# Reading a minibinder's interface with a RelE/ParE toxin

The target is a type II toxin-antitoxin system RelE/ParE family toxin from Candidatus Micrarchaeota: MSNSNLSIFEIKQVDEIEKDFKKIHVQGFGEDFERFLKALPGMLEEKEFYRYQGFVEISGLGKVVGNVYKARKVHCKSLHCKDKFRVIFQVFNKKVRVIEVYYKGNRENEDRQRILKYCQTPP

The starting design is a 63-residue minibinder: MIRKEMTFKMTPQDVEDFKELKRLSKILSVPELEKRMLELKAKFEDELVKESGEAFYEYLKNN

Structure prediction before any mutation:
């Protein structure tokens, strides 16, 4: 049954996000991350949001529910940078599950096993 | 502390309104832009729209 409320977005984070933040060690980045999540509804309403907003769809995952994206432009105020962090999230019917957040200096690519762990079910 | 669950509201028209404000940010003075942002936010009684819309606008300005 479709959850088709045109205006309402729900955003949830997996438990591992807390561990992800422990690895980042950047003062105030929690506020930057939250601000990014607040911006997601407007970006997701954009018809071509991934084209102009720093998003890439992650493919090759087999059966996932909805779509899985990587955000490449997350502004970090304290480091004065816009492209050093990545946020991985699943979207289905205006529900968002945040899978992972990482600093590019710590790892090159997303944790595909974690994506598969969560994204075969609806967010 | 990071909130683990959040709820926001945003319609397609809300998106267009904030995109127009971003377009205007390239040509309006700071005081006029601030006035326009306040006017846009005053249209909404729902804080969930205001919070998401303002964050969306800031994302567009930074990227």
């Amino acid at each position: 049954m479709s959850n088709s409320n045109l205006s309402i977005f729900e955003i949830k984070q997996v438990d591992e996000i807390e561990k992800d933040f422990k690895k980042i060690h950047v003062q105030g980045f929690g506020e930057d991350f939250e601000r990014f999540l607040k911006a997601l509804p407007g970006m997701l309403e954009e018809k071509e949001f991934y084209r102009y907003q720093g998003f890439v769809e992650i493919s090759g995952l087999g059966k996932v529910v909805g779509n899985v994206y990587k955000a490449r432009k997350v502004h970090c105020k304290s480091l004065h940078c816009k492209d050093k962090f990545r946020v991985i999230f699943q979207v289905f019917n205006k529900k968002v599950r945040v899978i992972e957040v990482y600093y590019k200096g710590n790892r090159e690519n997303e944790d595909r096993q974690r994506i598969l762990k969560y994204c075969q079910t609806p967010p | 502390m990071i909130r683990k669950e959040m709820t926001f509201k945003m319609t397609p028209q809300d998106v267009e309104d904030f995109k127009e404000l971003k377009r205007l940010s390239k040509i309006l003075s700071v005081p006029e832009l601030e006035k326009r942002m306040l006017e846009l936010k005053a249209k909404f009684e729902d804080e969930l729209v205001k919070e998401s819309g303002e964050a969306f606008y800031e994302y567009l300005k930074n990227n």

The site combines a strand edge with a helical surface. Binder residues 4 to 10 run alongside target S7 to Q13, pairing through backbone hydrogen bonds. The binder's first and third helices rest against the target stretch from F36 to E46.

All structures and effects on binding described here are computed predictions, not measurements. Each variant adds one binder mutation to the running best, which is initially the starting design.

## 1. E51->F

Suppose E51->F is introduced. What happens to binding?

Prediction: Binding decreases sharply. E51, in the binder's third helix, only grazes target K38, yet with phenylalanine there the complex cannot be modelled reliably. An acidic side chain near that lysine may matter more than the faint contact suggests.

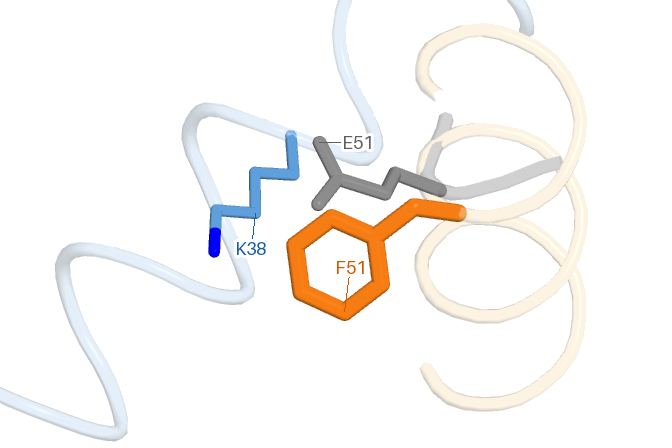
E51->F is shown near target K38, with the old side chain in gray, the new one in orange and the target in blue. Dashes in these pictures mark polar contacts in a single prediction; a bond that most other predictions lack is treated as absent in the text.

## 2. E51->I

Does E51->I tend to improve or spoil binding?

Prediction: It tends to spoil it badly. Again the binder finds no dependable placement. A branched aliphatic group fails as the aromatic ring does, which suggests that the shared problem is replacing a carboxylate with a nonpolar group beside target K38.

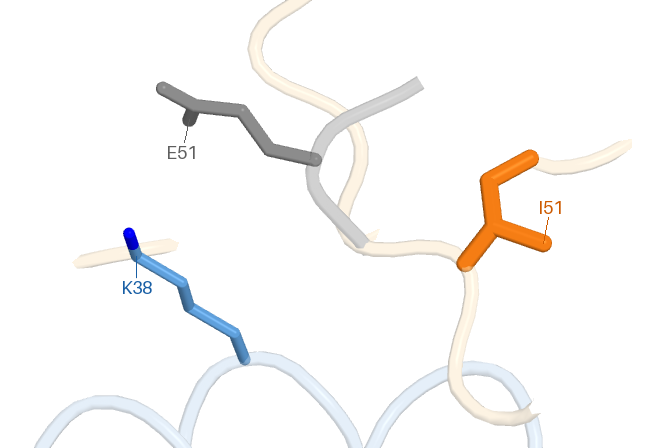
E51->I is laid onto the earlier pose beside target K38.

## 3. K9->R

Is the binder worse after K9->R than the running best?

Prediction: No, it binds about the same. This strand residue keeps its positive charge and moves its packing from target I8 to S7. Elsewhere, binder K4 packs against target E18 and binder E51 forms a salt bridge with target K38, with no clear net benefit.

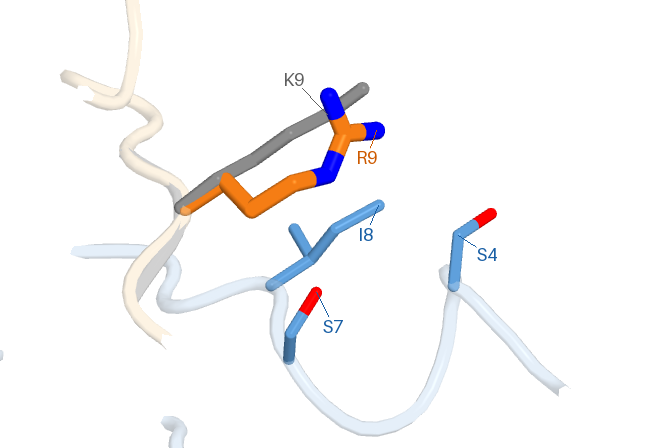
K9->R is shown with target S4, S7 and I8.

## 4. K4->D

How does the K4->D variant compare with the running best in affinity?

Prediction: It falls short. K4, in the loop leading into the binder's strand, forms salt bridges with target D15 and E18. Aspartate keeps the backbone hydrogen bond to target Q13 but loses both bridges, and its negative charge probably suits this acidic patch poorly.

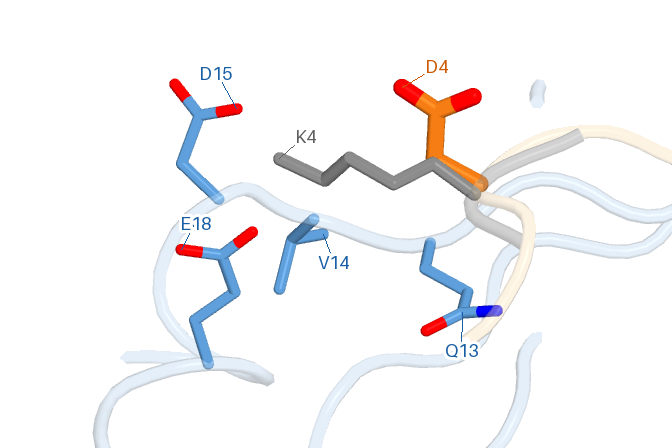
K4->D is shown with target Q13, V14, D15 and E18.

## 5. I2->P

What happens to binding when I2->P is introduced?

Prediction: Binding stays put. In the binder's opening loop, I2 lies against target F21, G30 and F33. Proline gives up G30 but still touches both aromatic residues, so its nonpolar ring appears to be an adequate substitute.

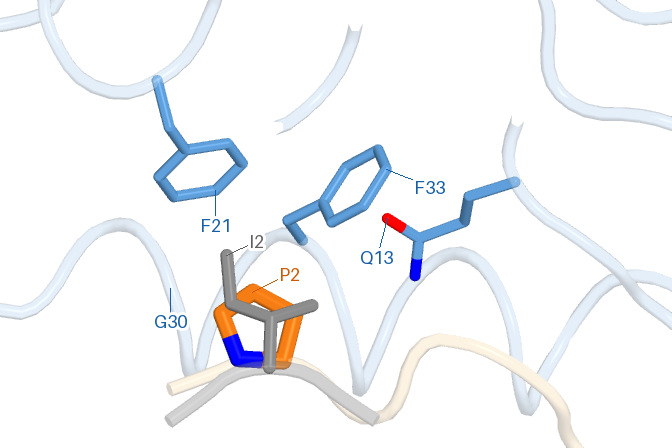
I2->P is shown with target Q13, F21, G30 and F33.

## 6. A55->P

Is A55->P likely to improve binding or spoil it?

Prediction: It is likely to spoil it severely. A55 sits where the third helix meets target K38 and A39, and the proline variant yields no credible complex. Proline lacks the amide hydrogen needed for helical hydrogen bonding, so it probably distorts the helix right at the interface.

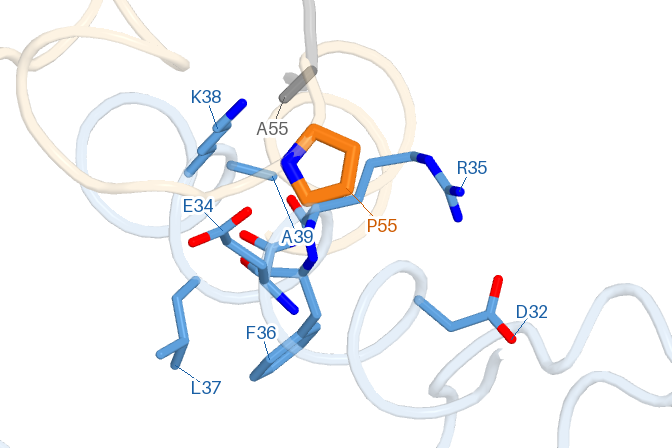
A55->P is laid onto the earlier pose near target R35, K38 and A39.

## 7. Y59->F

Does Y59->F leave the binder worse than the running best?

Prediction: No, it binds about the same. Without its hydroxyl, this third-helix ring stays against target M43 and exchanges target F36 for Q53, while binder N63 loses touch with target K73. The hydroxyl seems dispensable in this design.

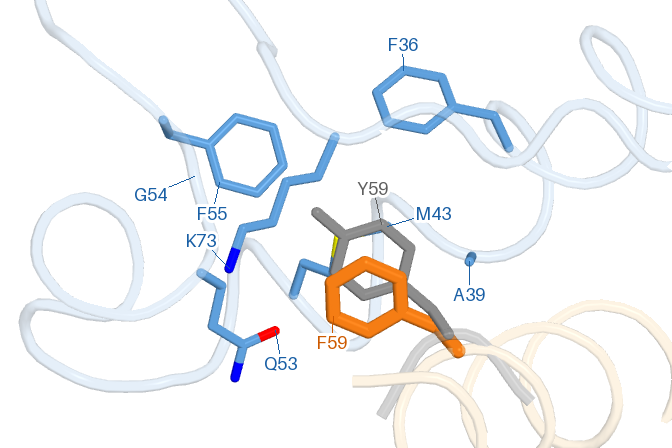
Y59->F is shown with target residues including F36, M43 and Q53.

## 8. E5->Q

How does the affinity of the E5->Q variant compare with that of the running best?

Prediction: The two match closely. Either side chain at this strand position rests on target K12, so the charge appears unnecessary. Salt bridges from binder R3 to target E34 and from binder K4 to target D15 disappear, as does the close approach of R3 to the similarly charged target K38.

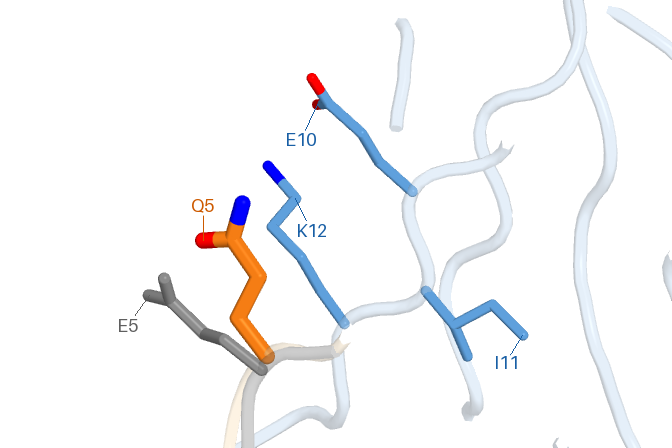
E5->Q is shown with target E10, I11 and K12.

## 9. K4->N

Suppose K4->N is introduced. How does binding respond?

Prediction: Binding decreases. Asparagine keeps the backbone bond to target Q13 and also packs against it, but the salt bridges to target D15 and E18 vanish, and binder M6 leaves target E34. Since neutral and acidic replacements both fall behind, loss of the positive charge is the likely common cause.

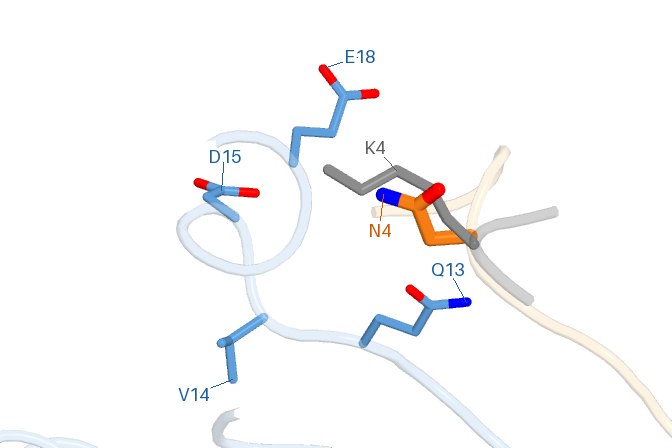
K4->N is shown with target Q13, V14, D15 and E18.

## 10. L60->Y

Does L60->Y tend to help or harm binding?

Prediction: It seems to do neither. L60, in the third helix, has no consistent partner, whereas tyrosine reaches target Y52. Binder Y59 also gains contact with target A39 and a hydrogen bond to the backbone of target H75. Losses may offset this, as binder V15 and N63 part from target E45 and K73, respectively.

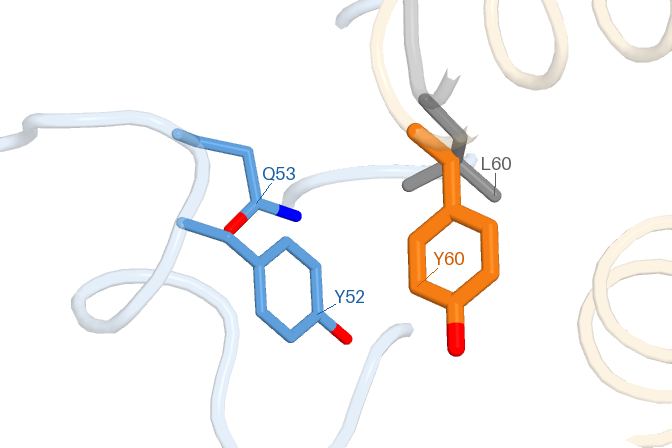
L60->Y is shown with target Y52 and Q53.

## 11. I2->V

Is binding weaker after I2->V than in the running best?

Prediction: No, it is about the same. The shorter valine does not maintain the contacts with target F21, G30 and F33. Binder R3 also loses its bonds to target Q13 and E34, along with its proximity to target K38. The tip of this loop apparently contributes little overall.

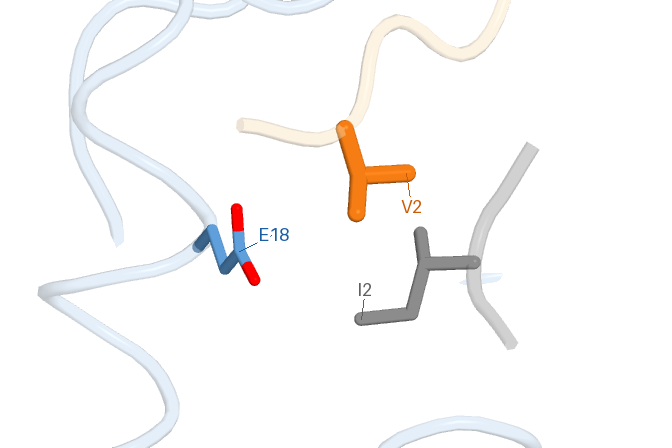
I2->V is shown near target E18, with the old binder laid onto the new pose.

## 12. L60->M

Where does the L60->M variant stand against the running best in affinity?

Prediction: It matches it closely. Neither leucine nor the more flexible methionine makes lasting contact with the target here, consistent with a tolerant position at the rim of the interface.

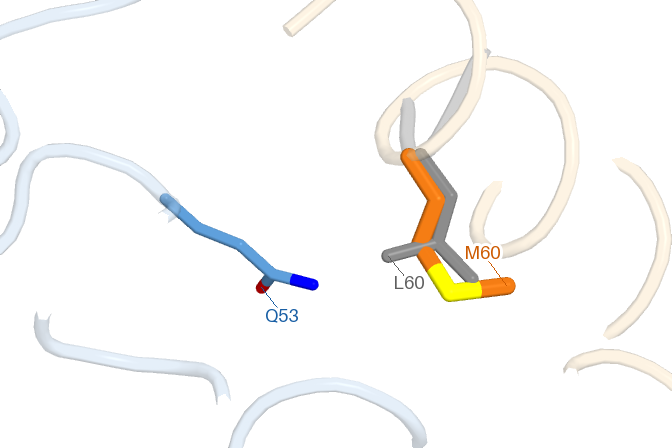
L60->M is shown with target Q53.

## 13. K9->Y

If K9->Y is introduced, what happens to binding?

Prediction: Binding drops steeply. Lysine lies against target I8, while the tyrosine variant has no trustworthy bound arrangement. Because arginine is tolerated, this strand position may prefer a flexible, positive side chain, although the contacts do not explain so large a loss.

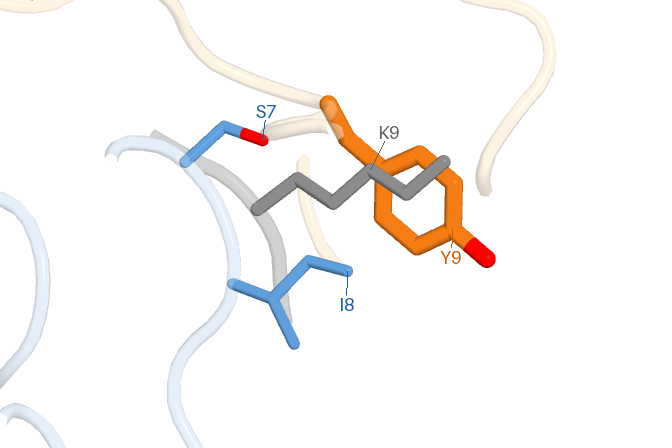
K9->Y is laid onto the earlier pose beside target S7 and I8.

## 14. F8->A

Would F8->A tend to improve or spoil binding?

Prediction: It tends to spoil it. From the binder's strand, F8 reaches target I11, K38 and P41, spanning the target's strand and helix. Alanine keeps the backbone pairing with target F9 but touches only P41 of that group. Binder M6 picks up target I11 and K38, which apparently cannot make up for the missing ring.

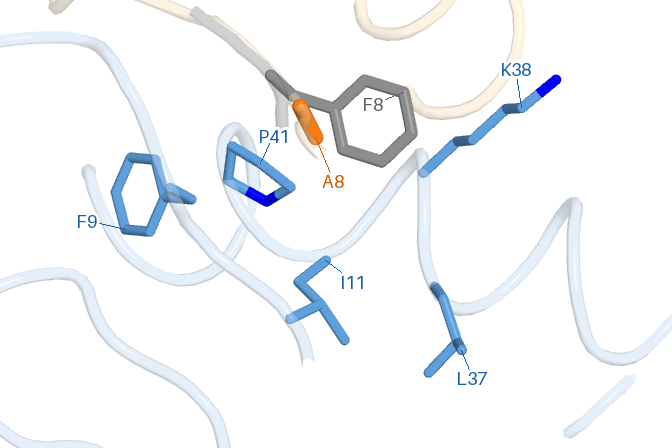
F8->A is shown with target F9, I11, L37, K38 and P41.

## 15. M10->S

Is the binder worse after M10->S than the running best?

Prediction: No, it binds better, and this variant becomes the running best. At the end of the binder's strand, serine keeps the backbone bond to target S7 but gives up methionine's contact with target P41.

Binder F8 now packs against target F9, and binder M6 shifts from target E34 to K38. Binder K4 gains packing with target E18 but loses its bridge to D15, and binder V15 leaves target G42. A small polar residue may let the strand settle more comfortably, though these mixed changes do not establish the cause.

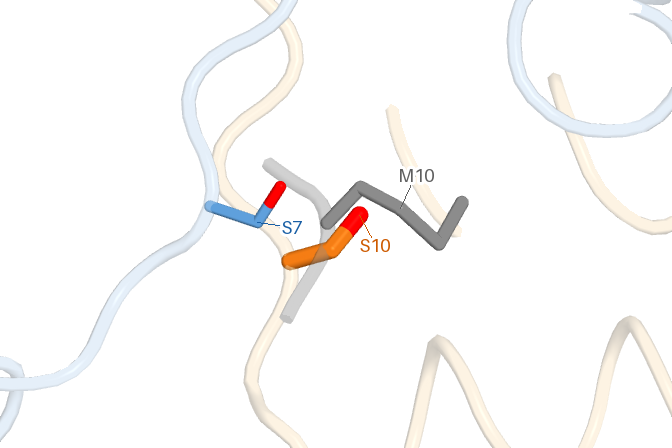
M10->S is shown beside target S7, with the old binder laid onto the new pose.

## 16. E51->I alongside S10

With S10 in place, how does the E51->I variant compare with the running best in affinity?

Prediction: It falls far short. In the running best, E51 both leans on target K38 and forms a salt bridge with it. Isoleucine cannot supply that charge pairing, and once more no convincing complex emerges, strengthening the case for glutamate here.

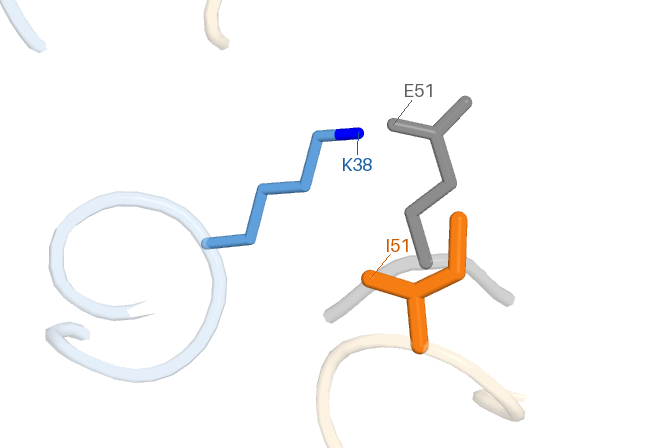
E51->I is shown with target K38.

## 17. K22->Y

Suppose K22->Y is added. What happens to binding?

Prediction: Binding increases, and Y22 joins S10 in the running best. K22, in the first helix, touches target E46 and forms a salt bridge with it. Tyrosine instead rests against target F49, which binder F56 now reaches too.

Binder M6 and E58 gain contact with target E34 and R35, respectively, while binder F18 leaves target G42. The aromatic cluster plausibly buries enough nonpolar surface to outweigh the lost charge pair.

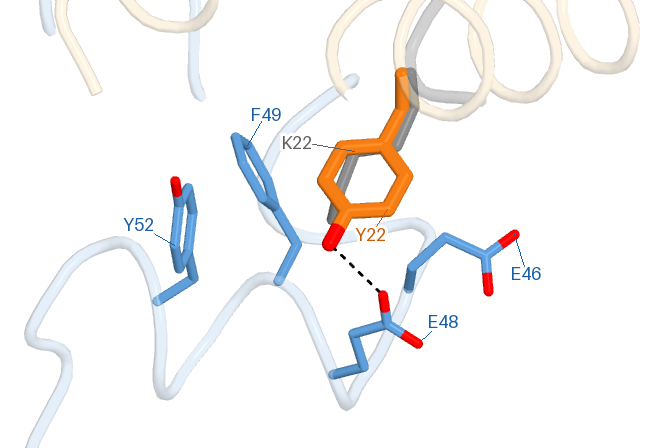
K22->Y is shown with target E46, E48, F49 and Y52.

## 18. F8->Q

Does F8->Q tend to strengthen or weaken binding?

Prediction: It tends to weaken it greatly. In the running best, F8 nestles among target F9, I11, K38 and P41. With glutamine, the binder's placement becomes uncertain. A polar amide is probably ill suited to this largely nonpolar space and, like alanine, cannot reproduce the ring's packing.

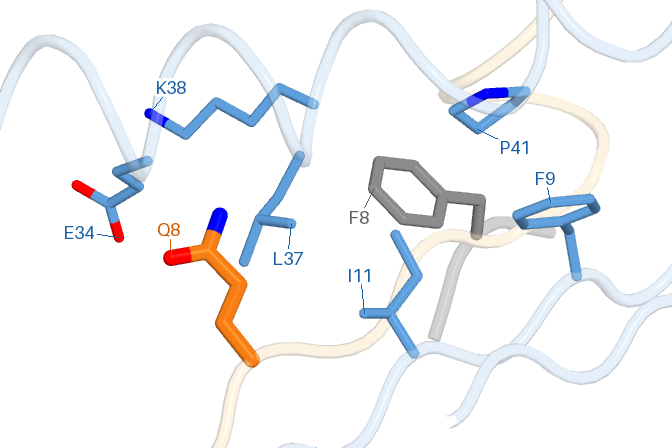
F8->Q is laid onto the earlier pose among target F9, I11, K38 and P41.

## What this target wants from a binder

The best design overall carries M10->S and K22->Y: MIRKEMTFKSTPQDVEDFKELYRLSKILSVPELEKRMLELKAKFEDELVKESGEAFYEYLKNN

It is predicted to bind far better than the starting design, and its interface is modelled with confidence.

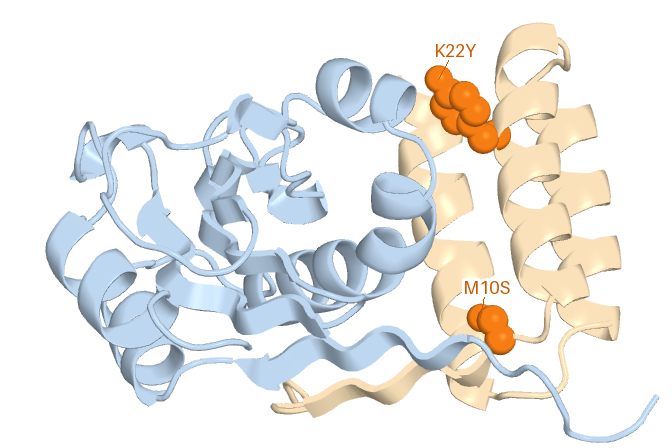
The final complex shows the target in pale blue and the binder in pale orange, with the side chains from M10->S and K22->Y as orange spheres.

The predictions favor a binder strand paired with the backbone of target S7, F9, I11 and Q13. Along it, they favor a large hydrophobic ring at position 8, lysine or arginine at 9, and serine over methionine at 10. Lysine is preferred to aspartate or asparagine at binder position 4, although its salt bridges are absent from the final model.

On the helical surface, they favor binder E51 opposite target K38, a helix-compatible alanine at binder position 55, and aromatic binder residues around target F49. Binder Y22 and F56 both meet that ring, though only position 22 is tested. Either tyrosine or phenylalanine at binder position 59 can cover target M43, and binder positions 2, 5 and 60 accept the mutations tried without clear gain.

The predictions argue most strongly against nonpolar residues at binder position 51, proline at 55, tyrosine at 9 and glutamine at 8. They also disfavor trimming F8 to alanine or removing the positive charge at position 4.